User: The target is an SMP-30/Gluconolaconase/LRE-like region-containing protein from Actinomycetes.

Target sequence: MPTNGTDLEAPEPGTGRSRPVRLNEPSGLRGANGIAFGPDGLLYVAQFLTGRISAVDIDSGEVELVVPPGGPLRTPDDIAFGADGTMYIADLAPGRVWRRSPNGEFDLVTDAVVAPNGITCLGDRLFVNEMRSGGRLFELFPDGGSPVLLTEG

Starting minibinder sequence: SEVRAAAARALRALVSGSDDASIVAAMLGRKRPPRPGADTTLYKLDVGDRTFVILEQSDDDDKQSVVADPGRPAAVYVNAPLDDVVDRLHEVV

Computed backbone of the complex, before any changes:
């Protein structure tokens, strides 16, 4: 519907572009940084400041606490999921990368990465970078083998 | 301009589903951990038949975003505010 000018206050409808819709209450996901979809279709959120991991149903906005504080995580900065549903976590301050099995058990993947920052899976492969200046990019091998340097940063 | 170009490559890689390891550095970026008091907001954006989720972190005048796609386990860091991410997603989808 054309208008007689530019006097509309609301976003312009009919442009063919959708607008983003807010999903969370302001306090529900405090201290969050990294996000990743899990195999269950939920959005997992690394809550760096609170030492938690939560899952969000993006259709309802409902939030579930999945990893409470007080366990092995200190500052979870990012999350990735392997094809088998294993969760990989970049735990920045202690310099650790964890894996969490679908049954909730934690195992250390490596402590050789300084301030692990971003983490992702591409196919069966796992990658992590370092947050520091000149930070490096590594491929990780959770079932054995040392991290392999890919980029000096 | 190189930051903007890197962001566009990362979003294009997310959209296309590329698994080339040479693109991983662009996808991961170097996102900053949130400071105490930083605002963190999740958004859902539909572009065509695709759905994206965007986490925007605001800290004073500084904003950064992480973009995820339900069809993929990977998320992409973009050193840009929400509006720029939304524009870019509409361009590459």

Reply: All structures and binding effects here are computed rather than measured, and may be mistaken.

User: In the first round, does the binder replacement Ser18Glu make the predicted association less stable?

Reply: No, predicted stability is about the same. Neither serine nor glutamate makes lasting target contact from this loop, so the starting design remains the parent, meaning the best design so far.

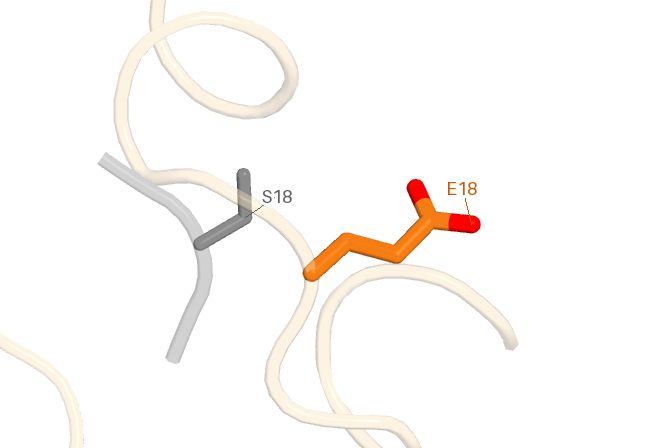
Ser18Glu has no target residue near enough to draw; close-ups show old side chains in gray, new ones in orange and target residues in blue. Only one of the repeated predictions is pictured each time, with dashes for its possible hydrogen bonds; the text follows the consensus of the predictions, so the two can differ.

User: True or false: with Ala21Gln + Tyr43Leu, the binder is expected to bind less well than the parent.

Reply: False; it is expected to bind about as well. Gln21 reaches from the second helix to the target's Arg125 and Phe127, hydrogen bonding with the arginine. On the first strand, Leu43 keeps tyrosine's contacts with target Pro20 and Arg22 but loses Val21. Gains and losses may cancel, and neither replacement is kept.

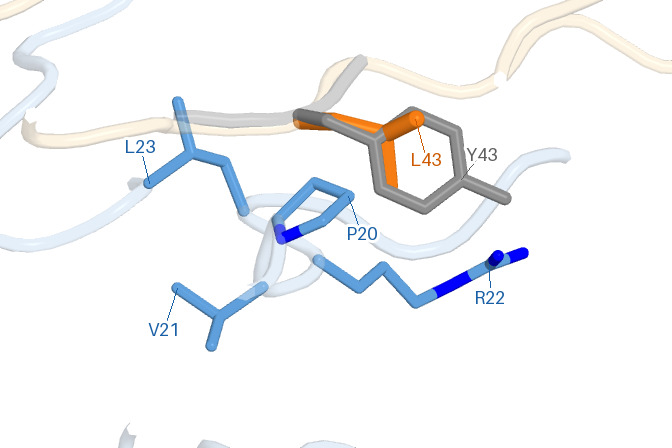
Tyr43Leu with target Pro20, Val21, Arg22 and Leu23.

User: Is Lys31Arg + Asp39Glu predicted to be the better binder?

Reply: Yes, predicted better, and both replacements enter the parent. In its loop, Arg31 preserves lysine's salt bridge to target Asp78 and backbone hydrogen bond to target Asn117, while resting against Asn117 instead of hydrogen bonding to its backbone. Glu39 grazes target Pro26, where aspartate had no steady partner. Arginine's broad charged group may suit this polar site, but either replacement could be responsible.

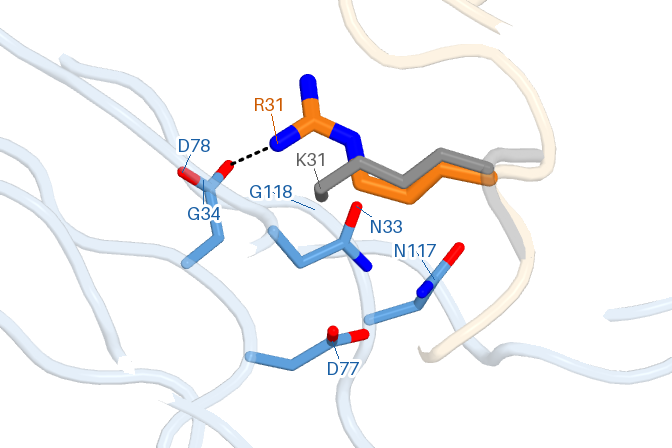
Lys31Arg with target Asn33, Asp77, Asp78 and Asn117.

User: I need predicted binding at least as good as the parent's. Does Arg30Pro clear that bar?

Reply: Yes, the prediction surpasses it, and Pro30 is carried forward. Arginine only skims the target, including Asn117 and Arg132, and proline just brushes Asn117 and Asn129. Proline may stiffen the loop beside binder Arg31, or it may help to remove a positive charge near target Arg132.

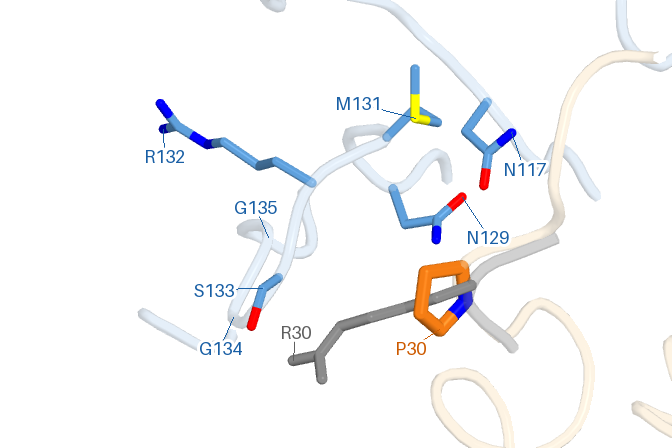
Arg30Pro with target Asn117, Asn129, Met131 and Arg132.

User: Does Tyr43Trp make the modelled association less stable?

Reply: Yes, it becomes less stable in the model, so Tyr43 stays. Tryptophan covers the same target residues, Pro20, Val21 and Arg22, but binder Leu82 loses touch with Pro20 and binder Thr40 changes hydrogen-bond partners. The larger ring may unsettle its surroundings.

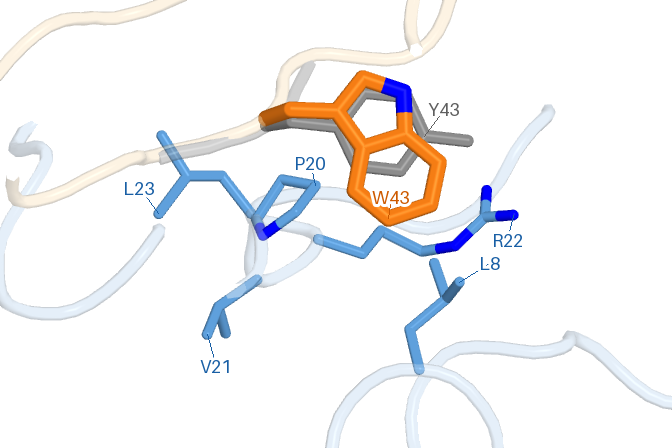
Tyr43Trp with target Leu8, Pro20, Val21 and Arg22.

User: True or false: with Gln57Asp, predicted binding is weaker than the parent's.

Reply: True, it is predicted to bind less well. Gln57, on the second strand, hydrogen bonds to target Asn33, whereas the shorter, charged aspartate finds no steady partner. Contacts gained around binder residues 38 to 40 apparently do not compensate.

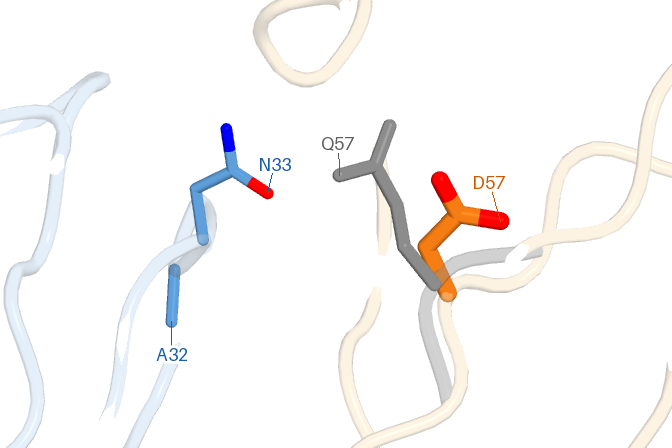
Gln57Asp with target Ala32 and Asn33.

User: Is Gln57Glu predicted to bind better than the parent?

Reply: No, predicted worse, so Gln57 stays. Glutamate has glutamine's length, yet it also loses the bond to target Asn33 and only grazes Ala32. Together, the two acidic variants suggest that this site favors a neutral amide, which can donate a hydrogen bond as well as accept one.

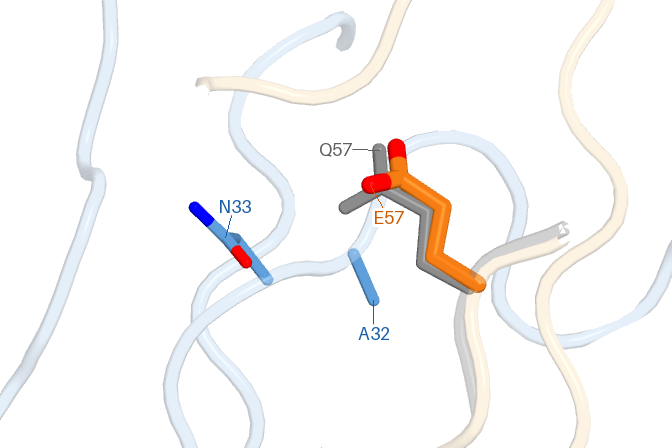
Gln57Glu with target Ala32 and Asn33.

User: Is Asp69Leu expected at least to match the parent?

Reply: Yes, it is expected to surpass it, and Leu69 is kept. Both side chains make only glancing contact with target Phe37 from this loop. Elsewhere, binder Lys44 trades its salt bridge with target Asp59 for a hydrogen bond to the backbone of target Ile58. A nonpolar residue may be more comfortable beside Phe37, though the contacts do not clearly explain the gain.

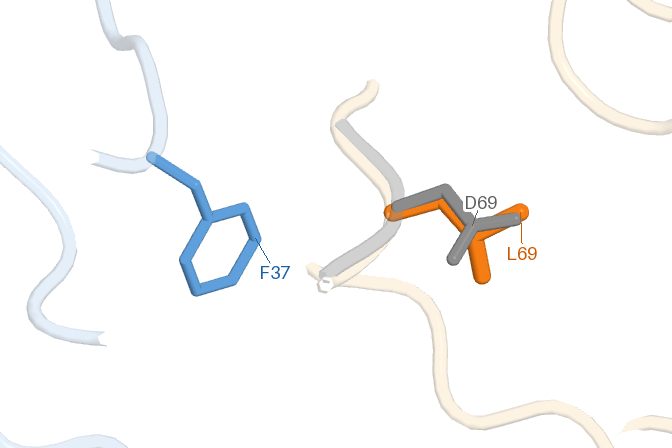
Asp69Leu with target Phe37.

User: Does Asp19Gln destabilize the predicted complex?

Reply: No, predicted stability is about the same. Aspartate in this loop leans on target Leu122, while glutamine just brushes Leu122 and Gly123. The charge seems unimportant here, and the parent is unchanged.

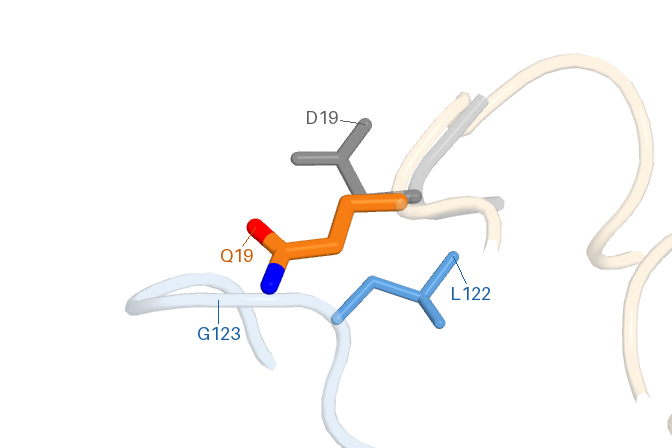
Asp19Gln with target Leu122 and Gly123.

User: True or false: with Tyr43Arg, the binder is predicted to hold the target less well than the parent does.

Reply: True, predicted binding is weaker, and the replacement is dropped. Arginine still lies along target Pro20, Val21 and Arg22, but it brings a positive charge close to Arg22, which probably repels it. Binder Gln57 also loses its bond to target Asn33.

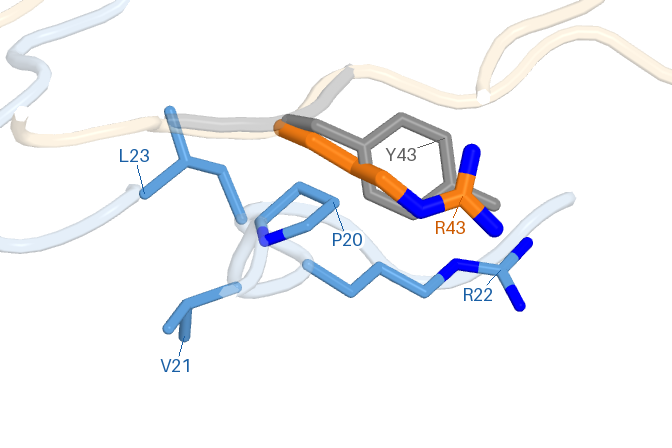
Tyr43Arg with target Pro20, Val21, Arg22 and Leu23.

User: Is Leu42Trp + Val47Thr the better binder in the prediction?

Reply: No, predicted worse, and neither is kept. On the first strand, Leu42 nestles among target Leu23, Leu29, Leu43 and Val56. Tryptophan reaches additional residues but loses Val56 and the backbone bond to target Asn24, while binder Val53 loses target Phe37 and Leu43. Thr47 merely grazes target Ser18, where valine had no steady contact. Crowding by tryptophan is plausible, though it is not tested alone.

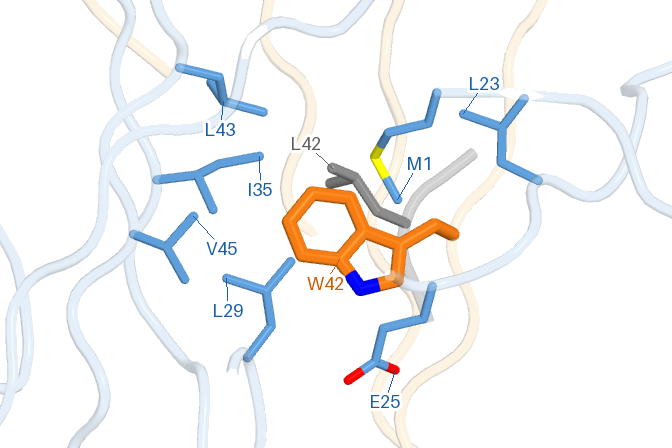
Leu42Trp with target Leu23, Glu25, Leu29, Ile35, Leu43 and Val45.

User: I want no loss of predicted binding. Does Gly48Gln meet that standard?

Reply: Yes, it roughly matches the parent in the prediction. Neither residue engages the target steadily from this loop, and the parent keeps Gly48.

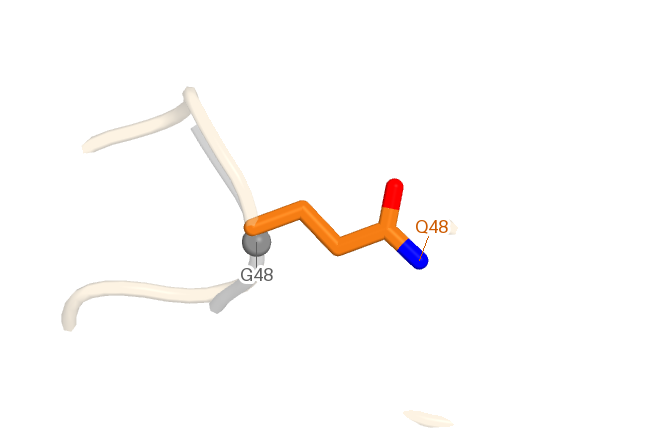
Gly48Gln, with no target residue near enough to draw.

User: Does Tyr43Phe + Arg72Ile make the computed association less stable?

Reply: Yes, computed stability falls, so both are dropped. Phenylalanine retains tyrosine's contacts with target Pro20, Val21 and Arg22, and loop residue 72 skims target Phe37 either way. Binder Gln64 loses a hydrogen bond to target Asn33, but the contacts do not reveal which replacement is at fault.

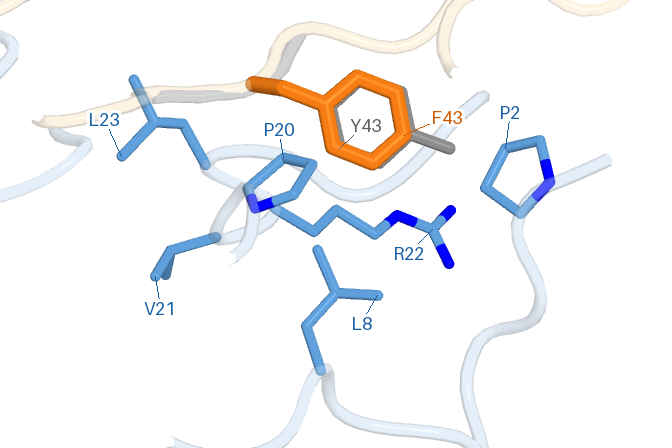
Tyr43Phe with target Pro20, Val21, Arg22 and Leu23.

User: True or false: Pro33Val + Tyr43Gln is expected to bind less well than the parent.

Reply: True, weaker binding is expected, and the parent stands. Val33 keeps proline's contacts with target Phe48 and Met131 and adds Leu92. Gln43 keeps tyrosine's neighbors and hydrogen bonds to the backbone of target Arg22. However, binder Val24 loses target Leu122 and Phe127. A loop freed from proline might let that helix shift, though the two effects cannot be separated.

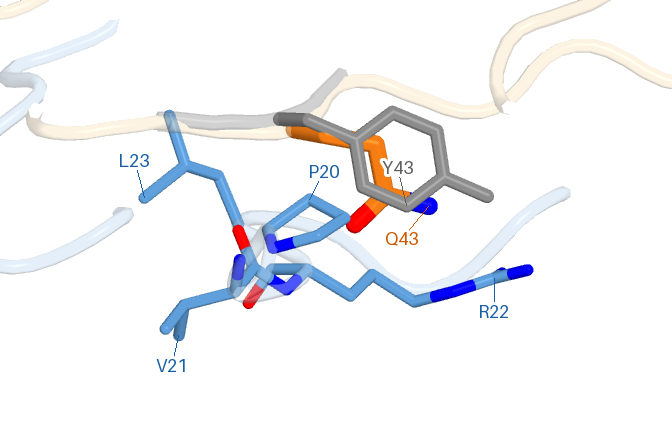
Tyr43Gln with target Pro20, Val21, Arg22 and Leu23.

User: Is Leu45Tyr predicted to be the better binder?

Reply: No, predicted comparable, so Leu45 stays. Both side chains lie against target Ser18, Arg19 and Pro20 from the first strand, and the ring gains no new partner.

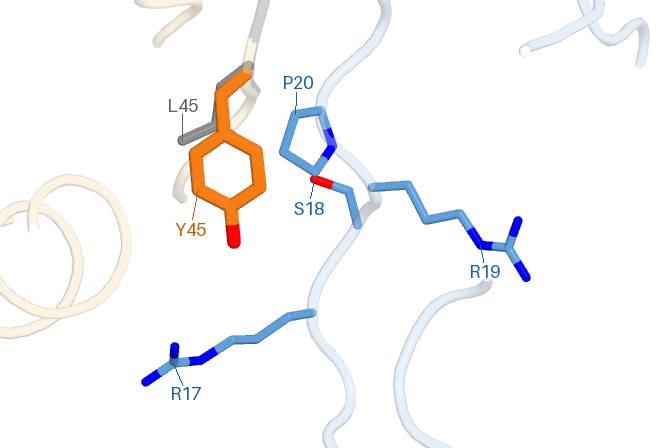
Leu45Tyr with target Arg17, Ser18, Arg19 and Pro20.

User: Which design is best overall, and what does this target want?

Reply: The best carries Arg30Pro + Lys31Arg + Asp39Glu + Asp69Leu. It is predicted to bind far better than the starting design, with a confidently modelled interface.

Final sequence: SEVRAAAARALRALVSGSDDASIVAAMLGPRRPPRPGAETTLYKLDVGDRTFVILEQSDDDDKQSVVALPGRPAAVYVNAPLDDVVDRLHEVV

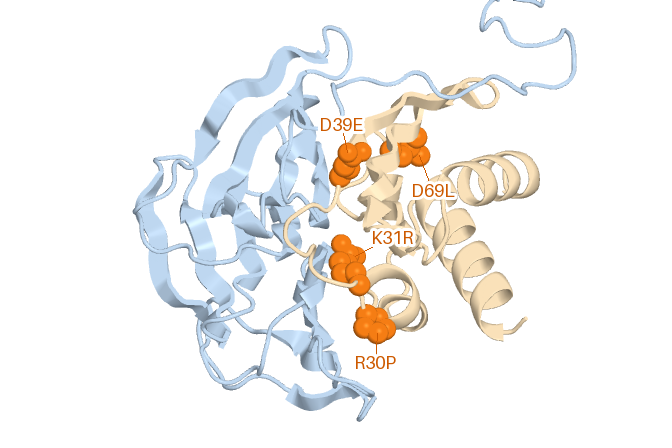
The final complex, with the target in pale blue, the binder in pale orange and side chains that differ from the start as orange spheres.

The predictions favor a binder strand that pairs backbone to backbone with target Val21 and Leu23, through binder Lys44 and Leu42. Nonpolar side chains carry much of the rest: binder Val24 and Leu28 cover the patch around target Phe127, Pro33 and Pro34 meet target Phe48, and Val53, Val66 and Ala68 cover target Ile35 and Phe37.

At the binder positions explored, they favor a positive residue at 31 facing target Asp78, a neutral amide at 57 for target Asn33, proline at 30 and leucine at 69. Tyrosine at 43 is never bettered, although leucine with Gln21 is comparable. They argue against acids at 57, tryptophan or arginine at 43 and, less certainly, extra bulk at 42. The replacements tried at 18, 19, 45 and 48 make little predicted difference.